The surface that the nanobody covered on the tRNA lysidine(34) synthetase TilS, from a Chloroflexota bacterium, was a patchwork of short helices, strands and connecting loops, with aromatic and aliphatic side chains lying among charged ones. Everything said here about structures and binding came from computational prediction rather than measurement.

The target sequence, possibly a single domain of the enzyme, was: MTEAPRERVPAEPVRIAVPGETSLPCWHVTARVIAGAADASPGAFVAHFDAARLGTCLFVRRRRTGDRFRPLGMSGEKKLQDFMVDARIPAAHRDEVPIVCSESQIAWVVGWRIDDRMKVSPDTRAVLRLEFSPE

The starting nanobody was: DVQLVESGGGLVQAGGSLGLSCAASGTIVDAIIMGWYRQAPGKQREMVATSYVILSPYYADSAKGRFTISRDNAKNTVYLQMNSLKPEDTAVYYCNYRGNDGYVREYDYWGQGTQVTVSS

This is the structural model for those sequences.
């Protein structure tokens, strides 16, 4: 067993500033609301959302038993545990993956996949851009 | 197409050290997990070390204290420094990159392997 992991994702949800910046133990989170299109080639730690669908009341937390979301590109919800197994995320790292959520649902499994219901579409008027930078 | 190519393997005496590297050829979108696995003759492939982004690496018990994984994200390169090598570390070592294509597809790329032989 190695020494205790340096990085933690909060078990209790932490409200993030939208727009604005939020410091977490291992991550710096930047949220911007922009007009126009998402970045052409966002990195794994940048995501774009329809701002009206997602809203601004957002939190970061650790995964929880029973979590579900609808991965981008899929038509139905999937258990987060099943998503992480299928994505081949090692069990040792699963609790280190930040989960962005609204009051009602998961919006982003950070680094892996957004919820399909929050994606930018042709009728999106404003884009919410979230970026996680390791600290 | 992405190809992973390991290098740095070879023959070394027990107690010695080797540094392995793995470079990606072709275009790869941000690897989230880079890792090293090994397979000895007649054995199943086993994890040696994994690096989740720049966060805490995870090591198999057999590697702790002797091996160090590191990565250079700008070059899409992962390294394994192996110290205090033992004959039981003899194996083909493979690198593995996991991530997504910046959209909806997760990827899981494997290298061809590099032989490490530790003599008594």
């Amino acid at each position: 067993m190695t020494e205790a992991p340096r990085e933690r994702v909060p078990a209790e949800p932490v409200r993030i500033a939208v727009p604005g910046e939020t410091s977490l133990p291992c991550w710096h989170v930047t949220a911007r609301v922009i007009a126009g299109a998402a970045d052409a080639s966002p990195g794994a730690f940048v995501a774009h959302f329809d701002a009206a669908r997602l809203g601004t009341c957002l939190f970061v937390r650790r995964r929880r038993t029973g979590d579900r979301f609808r991965p981008l590109g899929m038509s139905g919800e999937k258990k987060l545990q099943d998503f992480m197994v299928d994505a081949r995320i090692p069990a040792a790292h699963r609790d280190e993956v930040p989960i962005v959520c609204s009051e009602s649902q998961i919006a982003w499994v950070v680094g892996w996949r957004i919820d399909d219901r929050m994606k930018v579409s042709p009728d999106t008027r404003a884009v919410l851009r979230l970026e996680f930078s390791p600290e | 197409d992405v190809q992973l190519v390991e290098s740095g393997g070879g023959l070394v005496q027990a107690g010695g050290s080797l540094g392995l590297s793995c470079a990606a050829s072709g275009t790869i979108v941000d690897a989230i997990i880079m890792g090293w696995y090994r397979q000895a003759p007649g054995k199943q492939r086993e994890m040696v070390a994994t690096s989740y982004v720049i966060l805490s690496p995870y090591y198999a018990d057999s590697a702790k204290g002797r091996f160090t994984i590191s990565r250079d994200n700008a070059k899409n390169t992962v390294y394994l420094q192996m110290n205090s090598l033992k004959p039981e570390d003899t194996a083909v070592y493979y690198c593995n990159y996991r991530g997504n294509d910046g959209y909806v597809r997760e990827y899981d790329y494997w290298g061809q392997g590099t032989q490490v032989t530790v003599s008594s």

Residues were numbered sequentially along each chain, without an antibody numbering scheme. In the starting model, the binder's CDR1 lay against target Ala44, Pro90 and Trp112, CDR2 met the helix bearing Ala92, His93 and Glu96, and CDR3 reached Leu72, Arg88 and the stretch from Gly111 to Arg113. Each step mutated the working design, meaning the best binder up to that point, and was compared with it.

The binder bearing Y58I, in CDR2, was predicted to hold the target less well than the starting design. Tyr58 had rested on target Ala92, and isoleucine kept that contact while also reaching His93. The added contact brought no benefit, perhaps because a flat ring suited this helical surface better than a branched aliphatic group. The tyrosine was retained.

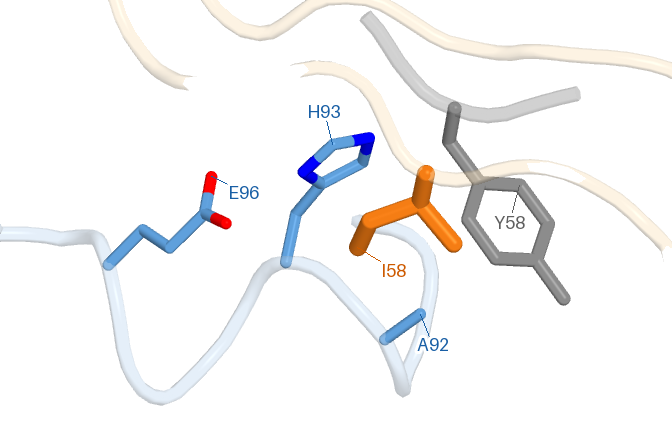
Y58I beside target Ala92, His93 and Glu96, with the old side chain in gray, the new one in orange and target residues in blue. The close-ups each come from a single predicted structure, whose polar contacts are dashed; the text counts only contacts that most of the models share.

The computed consequence of Y58H was a gain in complex formation. Histidine lay on target Ala92 just as tyrosine had, offering a smaller ring that was still planar. Elsewhere, binder Asp30 came to rest against target Ala44, and binder Tyr52 against target Trp27. The smaller ring may have let the binder settle more closely, and His58 entered the working design.

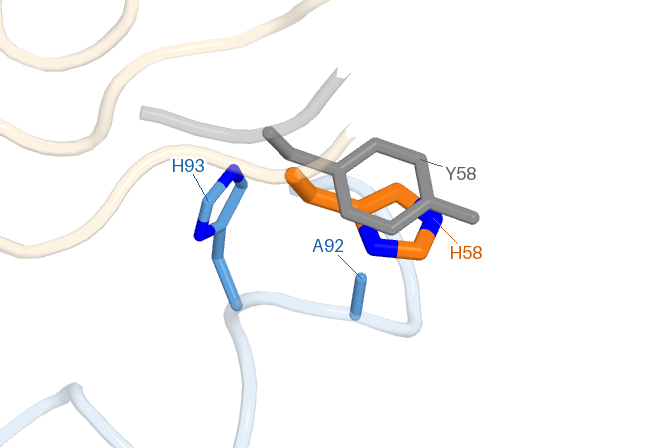
Y58H with target Ala92 and His93.

Following I32L in CDR1 and E106I in CDR3, introduced together, the modelled complex was less stable. Leucine met the same target residues as Ile32, namely Phe45, Gly111 and Trp112. Glu106 had lain against target Ala87 and Trp112 and formed a salt bridge with Arg113, whereas isoleucine kept only Ala87. Binder Tyr52 also parted from target Trp27. The lost charge pair was a plausible cause, but neither mutation was tested alone, and both were discarded.

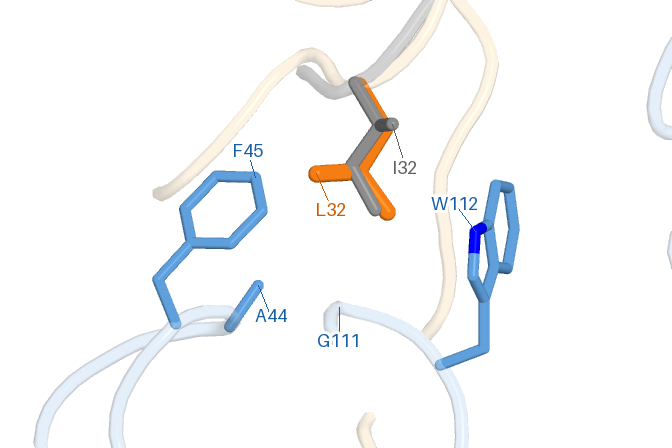
I32L among target Ala44, Phe45, Gly111 and Trp112.

The N100L variant, altered in CDR3, was expected to bind far less avidly than the working design. Asn100 had hydrogen-bonded to the backbone of target Gly111 while lying against Trp112. With leucine, no reliable binding arrangement emerged. Leucine is close to asparagine in size but has no polar group, so it probably left the target backbone without a partner. It was not kept.

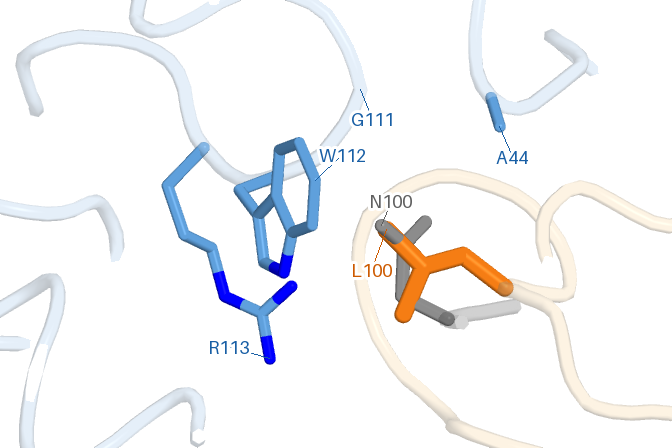
N100L near target Ala44, Gly111, Trp112 and Arg113.

With D108S applied, also in CDR3, predicted binding was greatly reduced. Asp108 had lain against Arg88, in a target loop, and formed a salt bridge with it. The serine variant could not be placed on the target with confidence. Serine may have been too small to maintain contact with the arginine, although this mutation could not separate the effect of size from that of charge. The aspartate stayed.

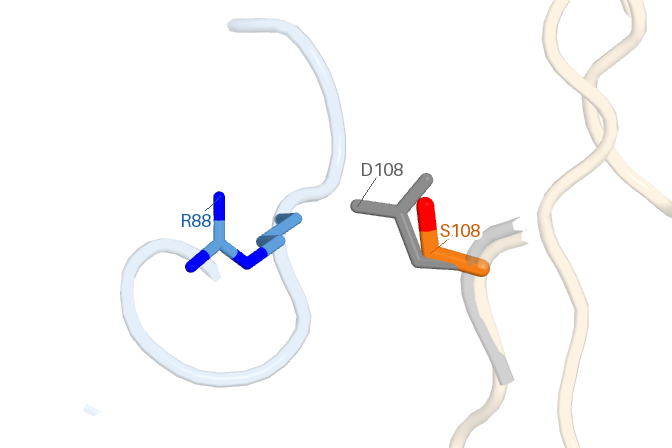
D108S and target Arg88, with the variant laid onto the earlier design's pose.

The binder carrying S56R, in CDR2, adhered less well in the prediction. Ser56 had hydrogen-bonded to target Arg8, while arginine lost that bond and only grazed Glu96. The contacts of binder Asp30 with target Ala44 and of binder Tyr52 with target Trp27 also disappeared. A long, positive side chain was presumably a poor neighbour for Arg8, and the serine was retained.

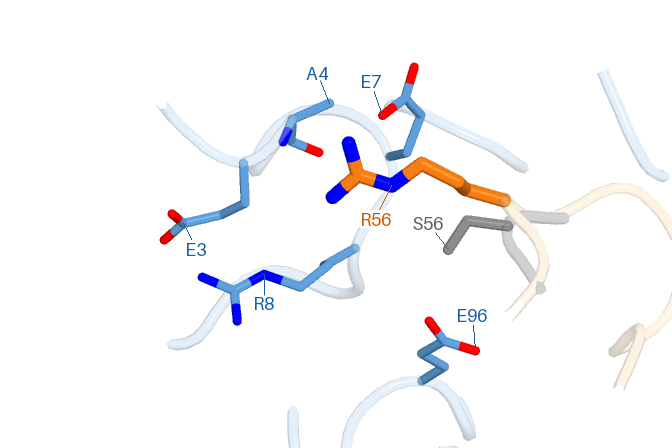
S56R with target Glu3, Ala4, Glu7, Arg8 and Glu96.

For N100I, the computed result was a large loss in complex formation. No dependable pose replaced the one in which Asn100 had engaged target Gly111 and Trp112. Two differently branched hydrocarbons had now fared alike, which suggested that the missing hydrogen-bonding group mattered more than the exact shape. The working design was unchanged.

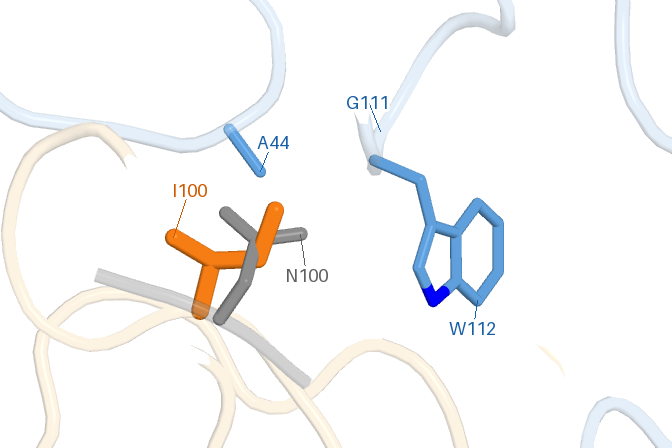
N100I beside target Ala44, Gly111 and Trp112.

After T50N, in CDR2, the complex was predicted to be far less stable. Thr50 had hydrogen-bonded to target His93, and the variant gave no trustworthy model of the complex. Asparagine can also form hydrogen bonds, but its polar atoms sit farther from the main chain, so the site may have depended on the position of the threonine hydroxyl. The mutation was dropped.

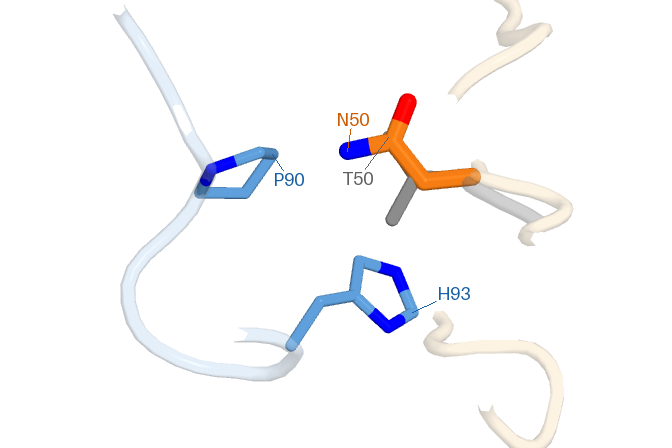
T50N near target Pro90 and His93, with the variant laid onto the earlier design's pose.

The variant combining R98K and V104Y, both in CDR3, was predicted to bind more avidly than the working design. Arg98 had lain against target Arg88 and hydrogen-bonded to its backbone. Lysine gave up that bond but touched both Arg88 and Pro90. Val104 had contacted target Leu72 and Arg113, with a backbone hydrogen bond to the latter, whereas tyrosine in this model spread over Leu72 and Gly73, where glycine's lack of a side chain can leave room for a ring.

Nearby, binder Asn100 moved its hydrogen bond from the backbone of target Gly111 to that of Trp112. Binder Leu55 gained contact with target Glu96, and binder Glu106 left target Ala87. The improvement could not be assigned to either mutation, and both were carried forward.

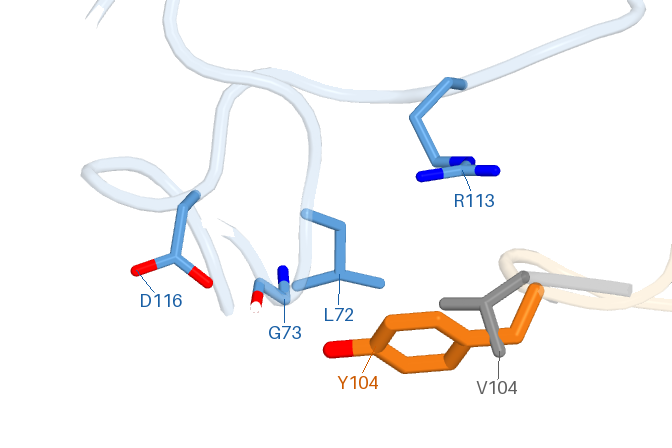
V104Y with target Leu72, Gly73, Arg113 and Asp116.

With G102Y in CDR3, binding was computed to be sharply reduced. Gly102 had made no lasting contact, while tyrosine lay along target Ser41, Pro42 and Gly43. Binder Val53, Ser56 and Asn100 gained contacts with target Phe45, Glu96 and Trp112, respectively, and only the one between binder Leu55 and target Glu96 was lost. These changes did not explain the result. Glycine allows backbone angles that other residues resist, and the loop may have needed that freedom. Gly102 was kept.

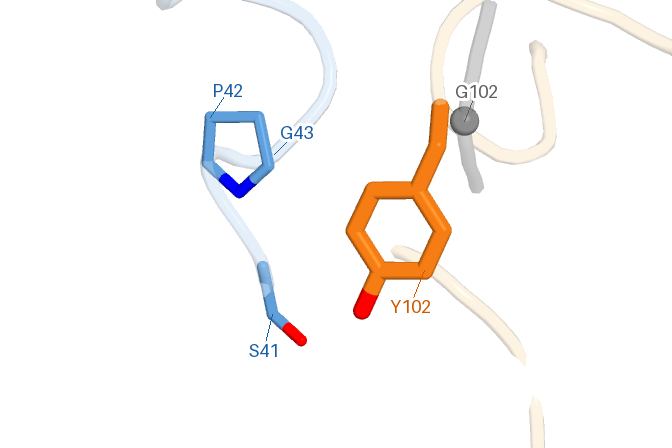
G102Y alongside target Ser41, Pro42 and Gly43.

The binder bearing N100S was predicted to hold the target better than the working design. Serine preserved the hydrogen bond to the backbone of target Trp112 and also nestled against that residue. Binder Val53 gained target Phe45, Ser56 hydrogen-bonded to target Glu96, and Glu106 reached target Phe83, while Leu55 left Glu96. Together with the leucine and isoleucine results, this suggested that position 100 suited a small polar group able to approach the strand closely. Ser100 was adopted.

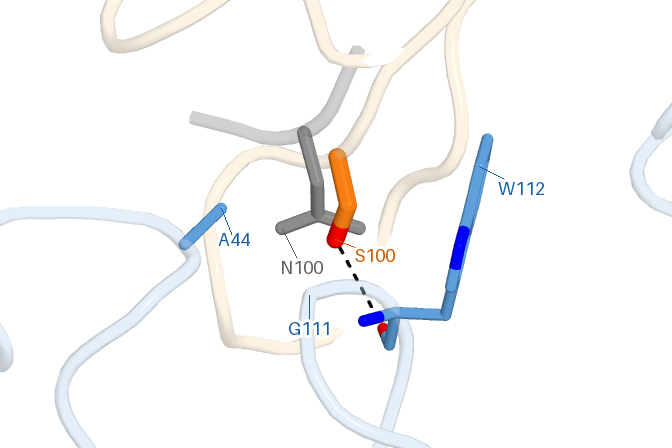
N100S with target Ala44, Gly111 and Trp112.

L55P, in CDR2, brought a predicted gain in complex formation. Leu55 had rested on target Cys26 and Trp27. Proline gave up those contacts, but the binder's backbone now hydrogen-bonded to target Arg8 at both Pro55 and Ile54, while binder Ile33 lost touch with target Ile89. Proline restricts the main chain and may have held the loop's carbonyl groups toward the arginine. It joined the working design.

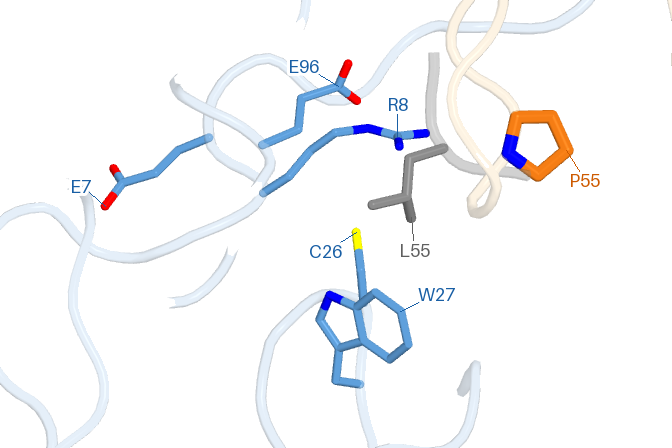
L55P among target Glu7, Arg8, Cys26, Trp27 and Glu96.

Following V53M, in CDR2, the modelled complex was about equally stable. Methionine lay on target Trp27 and Phe45 as valine had, and binder Ile33 regained target Ile89. This aromatic patch appeared to accept either hydrophobic side chain without rewarding extra length, so valine remained.

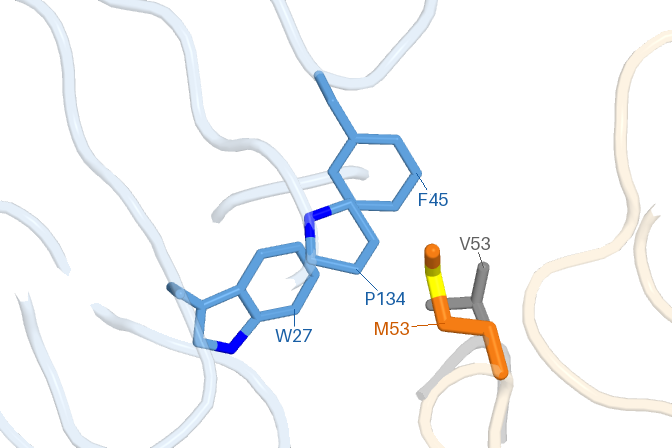
V53M with target Trp27, Phe45 and Pro134.

The D108R variant was expected to bind about as well as the working design. Arginine still lay against target Arg88, but the salt bridge gave way to a close approach of like charges. Binder Tyr103 gained a hydrogen bond to the backbone of target Ser41, and binder Lys98 lost target Pro90. The salt bridge therefore seemed dispensable in this design. Arginines can stack despite their charge, so contact with Arg88 may have been what serine failed to supply, though serine had been tested in an earlier design. Asp108 was retained.

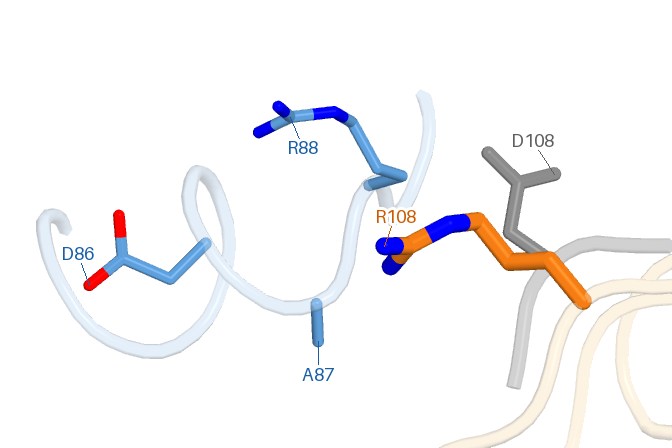
D108R near target Asp86, Ala87 and Arg88.

With Y103F applied in CDR3, predicted binding was maintained. Both rings rested on target Pro42, and both residues made a backbone hydrogen bond to target Arg113. Neither interaction required the hydroxyl, which probably explained why its removal mattered little. The tyrosine stayed.

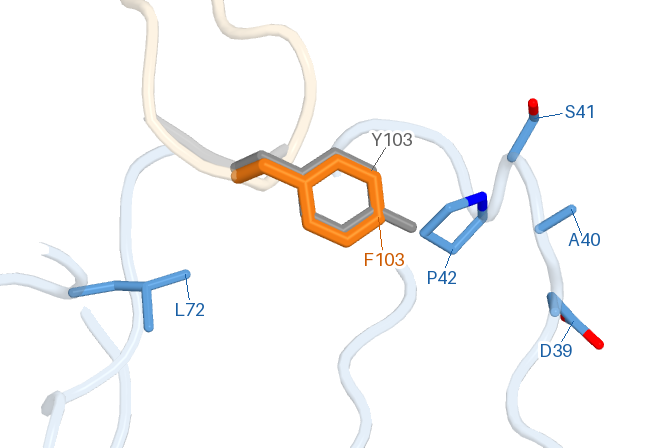
Y103F with target Asp39, Ala40, Ser41, Pro42 and Leu72.

The binder carrying Y52H, in CDR2, was predicted to adhere less well. Tyr52 had spanned target Trp27, His93 and Glu96 and hydrogen-bonded to the Glu96 backbone. Histidine only touched Glu96, and binder Val53 also lost target Trp27. The exchange that had helped at position 58 apparently left too short a side chain to bridge strand and helix here, and it was discarded.

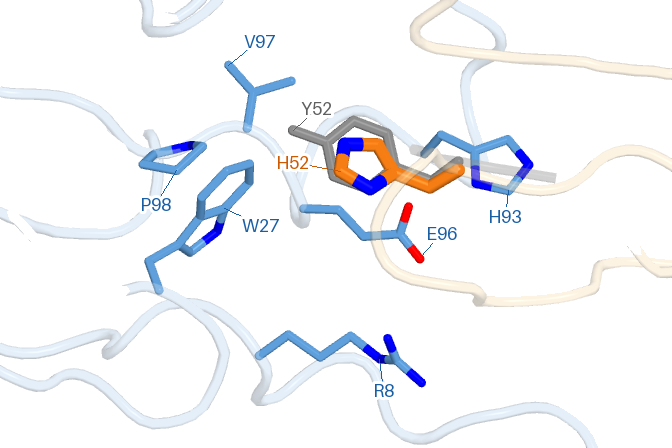
Y52H among target Arg8, Trp27, His93, Glu96, Val97 and Pro98.

The best design overall thus carried L55P, Y58H, R98K, N100S and V104Y. It was predicted to bind far better than the starting nanobody, with a confidently modelled interface.

Its sequence was: DVQLVESGGGLVQAGGSLGLSCAASGTIVDAIIMGWYRQAPGKQREMVATSYVIPSPHYADSAKGRFTISRDNAKNTVYLQMNSLKPEDTAVYYCNYKGSDGYYREYDYWGQGTQVTVSS

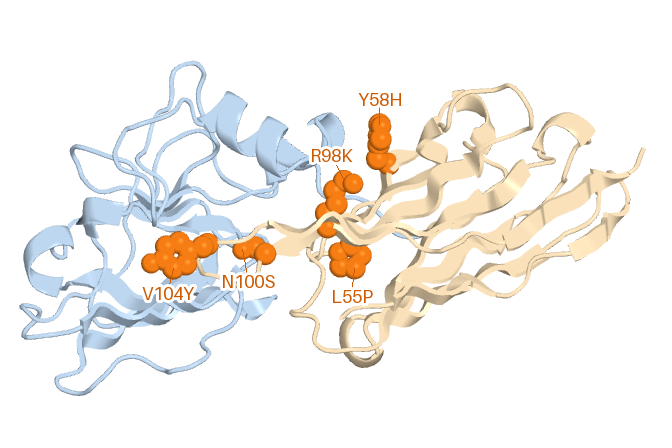
The whole final complex, with the target in pale blue, the binder in pale orange and the side chains that differ from the start as orange spheres.

Taken together, the predictions favored a binder that combined hydrophobic cover with well-placed hydrogen bonds. In CDR1, isoleucines at 32 and 33 covered target Phe45, Trp112 and Pro90. In CDR2, the preferred residues were threonine at 50 for target His93, tyrosine at 52 to span Trp27 and Glu96, a hydrophobic side chain at 53 for Trp27 and Phe45, proline at 55 with the adjoining backbone bonded to Arg8, serine at 56 and a compact ring at 58 over Ala92.

In CDR3, the predictions favored a small polar residue at 100 against target Trp112, glycine at 102 and an aromatic ring at 103 on Pro42. Lysine at 98 and tyrosine at 104 were supported only as a pair. The final model had backbone hydrogen bonds from both 103 and 104 to target Arg113, which also formed a salt bridge with binder Glu106, while position 108 accepted either aspartate or arginine against target Arg88. The changes to avoid, by the same predictions, were above all aliphatic side chains at 100, tyrosine at 102, asparagine at 50 and serine at 108, followed by histidine at 52, arginine at 56, isoleucine at 58 and the pairing of I32L with E106I.